Q: A phenylalanine just ahead of a glycine-rich tail marks this site on ThiS, a bacterial sulfur carrier protein.

The target sequence is: MRVTVNGESRELDASLSVADLVRSLSLSAGRIAVEINEEVVPRDAYAARRLAAGDRVEIVHFVGGG

The starting minibinder, 94 residues long, is: GLGDALEAEFELVLRSLAETLTDVDVSPGPRREYSAASKRLGIRVAILFVPAPKPADRRVKVFVVLPDGRIHLPIFPDDVTKEEVAAYIEEVIQ

Computed backbone of the complex, before any changes:
Amino acid sequence: MRVTVNGESRELDASLSVADLVRSLSLSAGRIAVEINEEVVPRDAYAARRLAAGDRVEIVHFVGGG
Amino acid sequence: GLGDALEAEFELVLRSLAETLTDVDVSPGPRREYSAASKRLGIRVAILFVPAPKPADRRVKVFVVLPDGRIHLPIFPDDVTKEEVAAYIEEVIQ
């Protein structure tokens, strides 16, 4: 399936979750926020939220110590 | 790039918020995004400029992460002022 991640088109496996996407990009869930189609995906929903064809995903990194 | 003047204005918004936030750090990313954090208040803010060919489709997305983990995502047209964004963020963190 085809989605947009941070303005770039990507071809992804049709069964991926947000958690899978974040992991595949080697991102730390604690340092980011994820938005799909202008709606926030809460961190506790990453594993349950499936990506769909045409989804527009924004992943934002926050600076600061952990 | 498109919206460079607006991007510079929102960098100034983040720096203006530093008078309210400590530990301000502006981090350039692969997209036009800027962020700041306050360890004392436990909040994080990011501002993302979303370009588009038509001005009416351009957006400024503001991510505000509260101490309890809630995230506010106000989305503004690209003609939003730095004062309007700052006022929203100040209201949310109170």

How do they meet?

A: Every structure and binding outcome here is computed, with nothing measured in an assay. That phenylalanine, target Phe62, lies against binder strand residues Ser35, Arg44, Ala46, Phe63 and Val65. Binder Arg31 forms a salt bridge with target Glu58, and binder Lys61 with target Glu35.

Q: Does the binder swap p.Val65Phe give ThiS a stronger partner than the starting design?

A: No, a weaker one is predicted, so the start remains the current lead. Binder Val65 rests against target Phe62, whereas the variant cannot be placed reliably. The larger ring may crowd this spot.

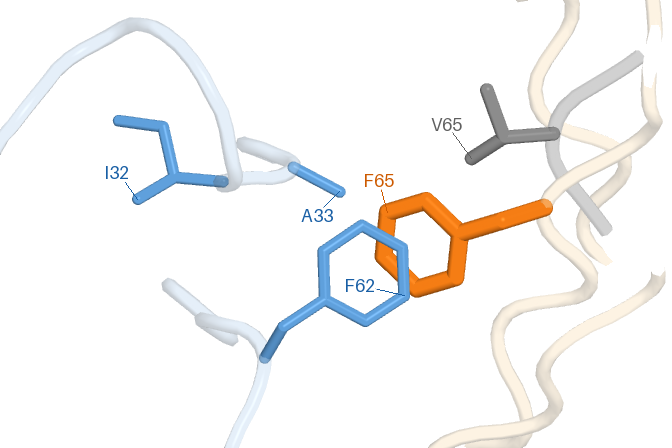
The p.Val65Phe swap, old side chain gray and new orange, with target Ile32, Ala33 and Phe62 in blue. These views use one predicted model apiece and draw its polar contacts as dashes; the text goes by what most predictions agree on, which may be fewer bonds.

Q: With p.Pro28Glu, would the binder hold on more firmly?

A: No, about as firmly in the model, and the swap is not kept. Neither loop residue makes a lasting target contact. Elsewhere, binder Glu33 meets target Val60, while binder Arg44 approaches the like-charged target Arg43.

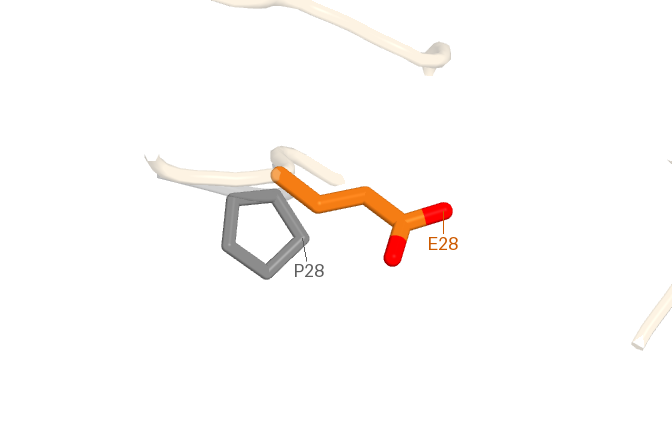
The p.Pro28Glu swap, with no target residue close enough to draw.

Q: Does the p.Asp23Phe variant bind more tightly than the current lead?

A: Yes, far more tightly by prediction, and it becomes the current lead. Neither side chain steadily touches ThiS, so this strand position may act indirectly. Binder Arg31 gains a hydrogen bond to the backbone of target Asn6. Binder Glu33 gains one to the backbone of target His61 and settles against target Val60, while binder Phe63 leaves target Ala33.

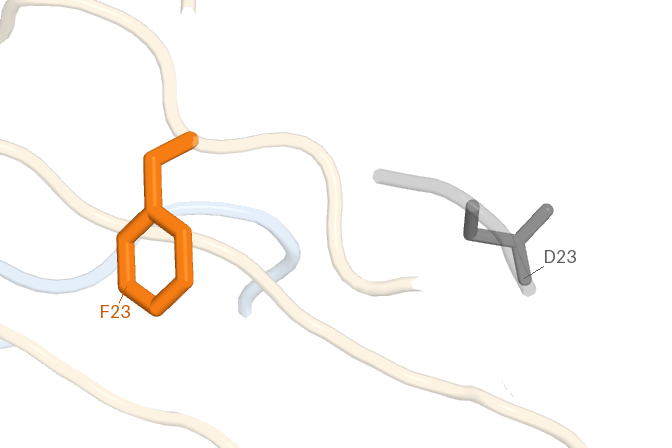
The p.Asp23Phe swap, with the old binder laid onto the new pose and no target residue near enough to show.

Q: True or false: p.Ser16Ala changes binding very little compared with the current lead.

A: True, as modelled. Neither serine nor alanine engages the target from this loop, and the serine stays.

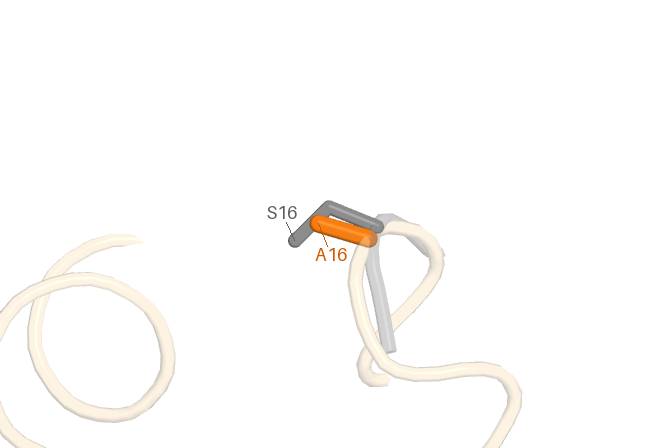
The p.Ser16Ala swap, with no target residue within drawing range.

Q: Hypothetically, would p.Tyr88Phe make binding worse or better?

A: Neither, the prediction says, so it is set aside. This helix position has no steady target contact with or without its hydroxyl, though binder Leu73 loses touch with target Glu38.

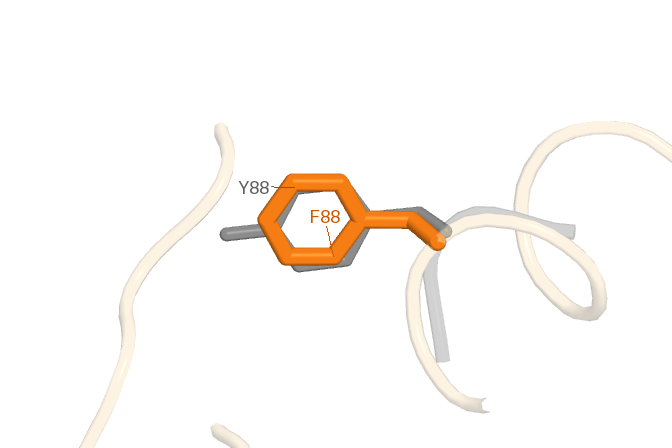
The p.Tyr88Phe swap, with no target residue close enough to appear.

Q: Does p.Val26Leu + p.Ala37Ile give ThiS a stronger partner?

A: No, a far weaker one is expected, and both are dropped. Binder Val26 grazes target His61 and Val63, and binder Ala37 grazes that same valine. The variant has no dependable placement. Extra bulk might obstruct the target's tail, but neither swap can be blamed alone.

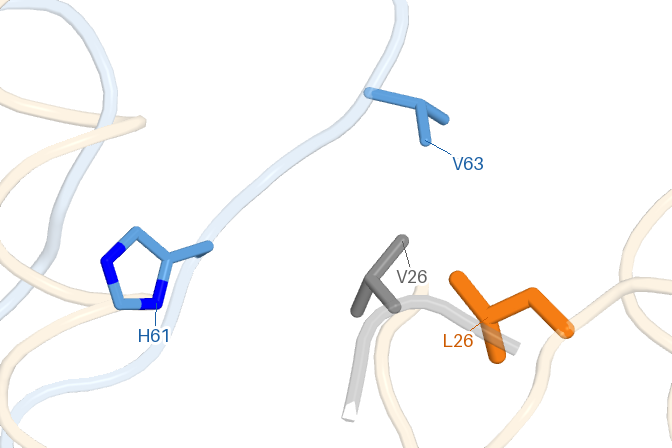
The p.Val26Leu swap near target His61 and Val63, with the variant laid onto the earlier design's pose.

Q: Would the binder hold on more firmly with p.Leu48Gly + p.Phe63Tyr?

A: No, less firmly by computation, so the current lead stands. Binder Leu48 lies against target Glu58 and Val60, contacts that glycine gives up. Binder Tyr63 still meets target Val60 and Phe62, and hydrogen-bonds to target Glu35 where phenylalanine simply packs. Binder Arg31 also loses its backbone bond, and binder Ala46 and Leu73 lose some packing. Those losses may outweigh the new bond, but the swaps' effects cannot be separated.

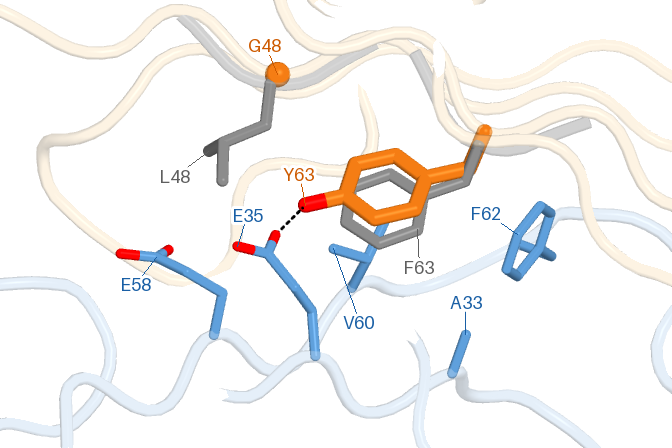
The p.Leu48Gly + p.Phe63Tyr swaps with target Ala33, Glu35, Glu58, Val60 and Phe62.

Q: Does the p.Arg31Ile variant bind more tightly?

A: No, far less tightly in the model, and arginine stays. Isoleucine touches target Asn6 and Gly7, but lacks arginine's salt bridge to target Glu58 and hydrogen bond to the Asn6 backbone. Binder Ala46 also parts from target Val60. Nonpolar contact seems a poor substitute for this loop's polar links.

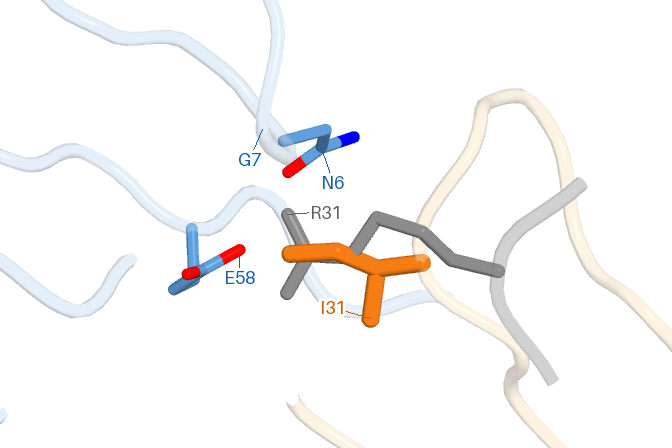
The p.Arg31Ile swap with target Asn6, Gly7 and Glu58.

Q: True or false: p.Ala46Val changes binding very little.

A: False; predicted binding deteriorates sharply, so alanine stays. Both residues contact target Val60 and Phe62, but with valine, binder Leu48 loses target Val60 and binder Leu73 loses target Glu38. The branched side chain may wedge the surfaces apart.

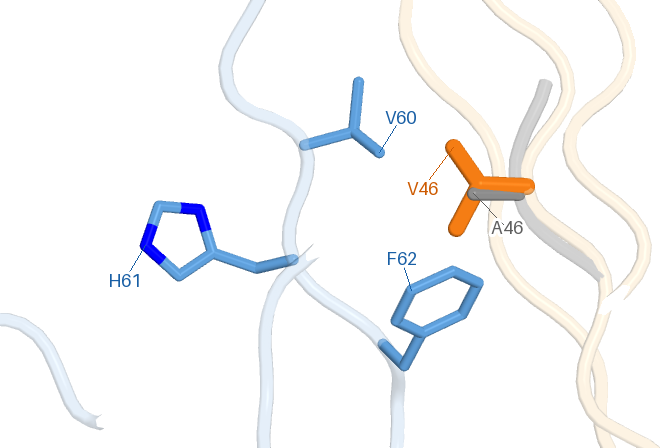
The p.Ala46Val swap with target Val60, His61 and Phe62.

Q: Would p.Lys61Gln make binding worse or better?

A: Much worse, by prediction, and it is discarded. In the current lead, binder Lys61 forms salt bridges with target Glu35 and Glu58. Neutral glutamine yields no convincing bound arrangement, suggesting that these acids need a positive partner.

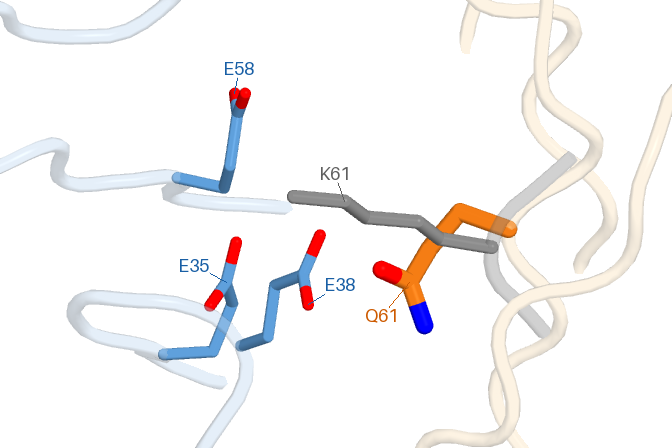
The p.Lys61Gln swap near target Glu35, Glu38 and Glu58, with the variant laid onto the earlier design's pose.

Q: Does p.Phe63Ile give ThiS a stronger partner?

A: No, a far weaker one is computed, so phenylalanine remains. Its ring spans target Glu35, Val60 and Phe62, while the variant's placement is uncertain. A shorter, branched side chain probably cannot cover that patch.

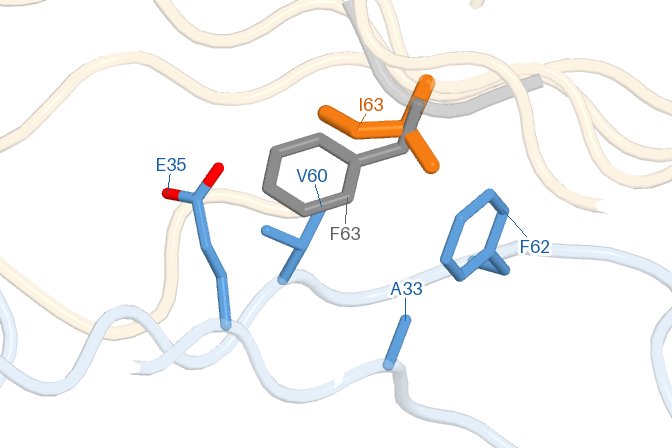
The p.Phe63Ile swap with target Ala33, Glu35, Val60 and Phe62.

Q: With p.Lys61Arg, would the binder hold on more firmly?

A: No, far less firmly in the prediction, and lysine stays. Lysine bridges to target Glu35 and Glu58, but arginine gives no trustworthy complex despite keeping the charge. Together with the glutamine result, this suggests that lysine's compact charged tip matters too.

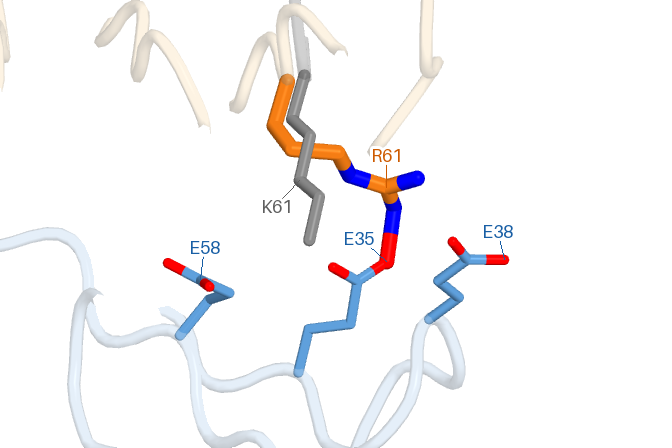
The p.Lys61Arg swap with target Glu35, Glu38 and Glu58.

Q: Does the p.Leu17Lys + p.Val65Glu variant bind more tightly?

A: Yes, more tightly as modelled, and it becomes the current lead. Binder loop position 17 has no steady target contact either way. Binder Glu65 keeps valine's contact with target Phe62 and adds a salt bridge to target Arg43, which phenylalanine there could not supply. Binder Phe63 regains target Ala33, and binder Ile71 reaches target Ala33 and Phe62. Meanwhile, binder Arg31 loses its backbone bond and binder Leu73 leaves target Glu38. The new bridge is a plausible cause, but neither swap is tested alone.

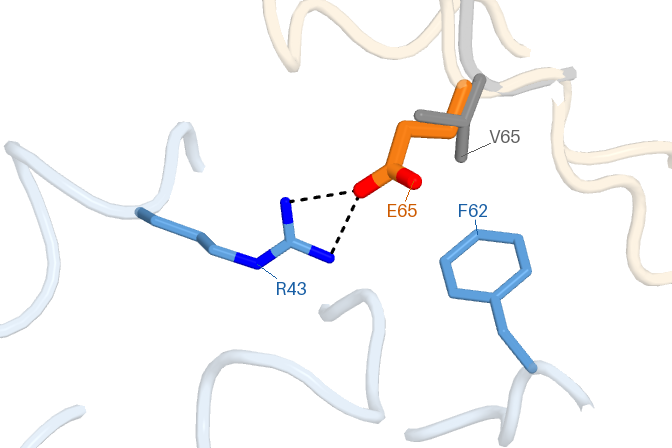
The p.Val65Glu swap with target Arg43 and Phe62.

Q: True or false: p.Ile75Thr changes binding very little.

A: False; modelled binding deteriorates greatly, so isoleucine stays. Binder Ile75 leans on target Glu38 from a loop, and threonine loses that contact. Even a glutamate offers nonpolar carbons, which the smaller, more polar residue may cover poorly.

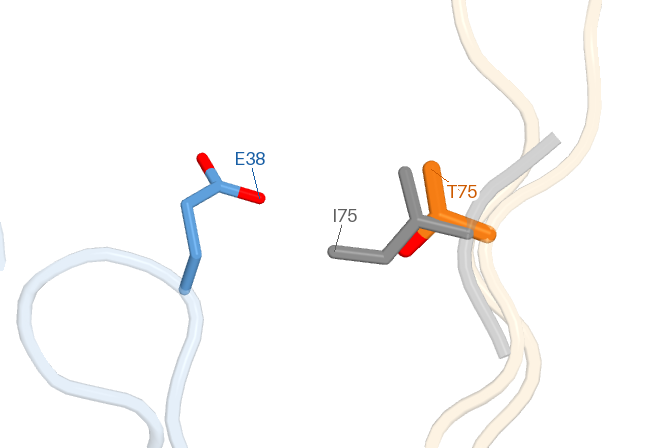
The p.Ile75Thr swap with target Glu38.

Q: Hypothetically, would p.Arg31Ser make binding worse or better?

A: Far worse, the model says, and the current lead holds. Serine gives up arginine's contact with target Asn6 and bridge to target Glu58, and the binder shifts. Binder Glu9, Phe23 and Pro30 now meet target Val63, Ile59 and Gly64, respectively. Binder Glu33 leaves target Val60 and His61, and binder Ser35 leaves target Phe62. As with isoleucine, a charged anchor appears to be missing.

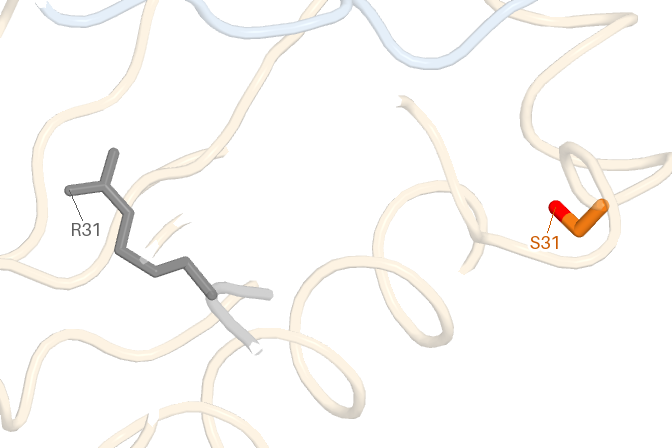
The p.Arg31Ser swap, with the old binder laid onto the new pose and no target residue near enough to draw.

Q: Does p.Pro28Glu, made on the current lead, give ThiS a stronger partner?

A: Yes, a stronger one is predicted, and the swap is kept. The position still makes no lasting target contact, but binder Arg31 recovers its bond to the target Asn6 backbone, and binder Leu73 returns to target Glu38. Replacing proline may let the loop adjust. Since the same swap changes little in the starting design, its value seems to depend on the rest of the sequence.

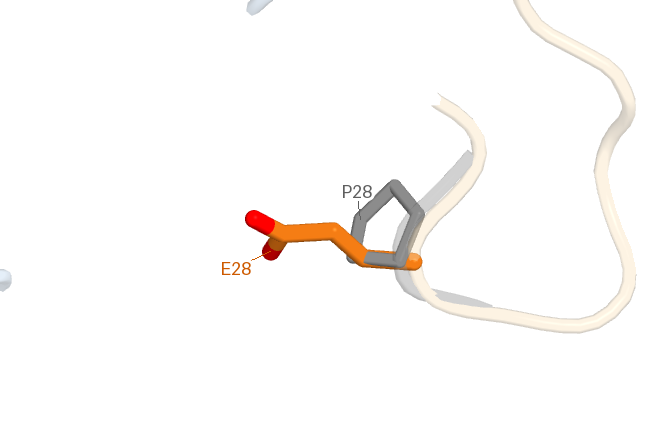
The p.Pro28Glu swap, with no target residue close enough to show.

Q: Which design is best overall?

A: The one carrying p.Leu17Lys + p.Asp23Phe + p.Pro28Glu + p.Val65Glu. It is predicted to bind far better than the start, with a confidently modelled interface.

Its sequence is: GLGDALEAEFELVLRSKAETLTFVDVSEGPRREYSAASKRLGIRVAILFVPAPKPADRRVKVFVELPDGRIHLPIFPDDVTKEEVAAYIEEVIQ

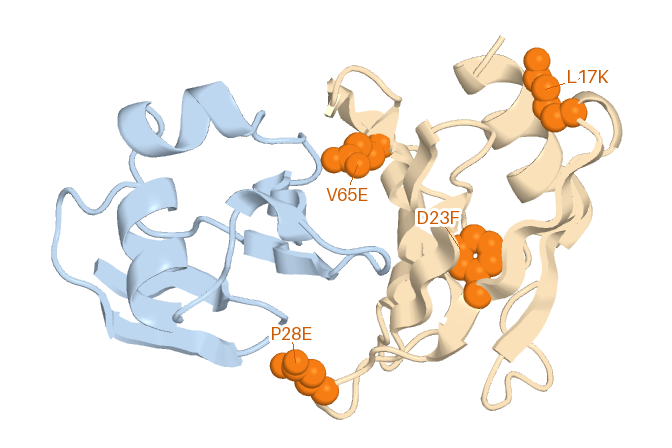
The whole final complex, target pale blue and binder pale orange, with side chains that differ from the start as orange spheres.

Q: What does this target want from a binder?

A: The predictions favor a closely fitted strand surface over target Val60 and Phe62, with small Ala46, aromatic Phe63 and probably nonpolar Leu48 on the binder. Binder Glu33 and Ser35 hydrogen-bond to the neighboring target backbone, while nonpolar binder Ile71, Leu73 and Ile75 cover the patch around target Glu38 and Val40.

Around that core, they favor matched charges: binder Arg31 for target Glu58, binder Lys61 for target Glu35 and, less certainly, binder Glu65 for target Arg43. Binder Phe23 and, in this setting, Glu28 appear to help indirectly.

They disfavor added bulk at binder position 46, phenylalanine at 65, enlarging 26 and 37 together, losing the ring at 63, a small polar residue at 75, removing the charge at 31, and replacing Lys61, even with arginine.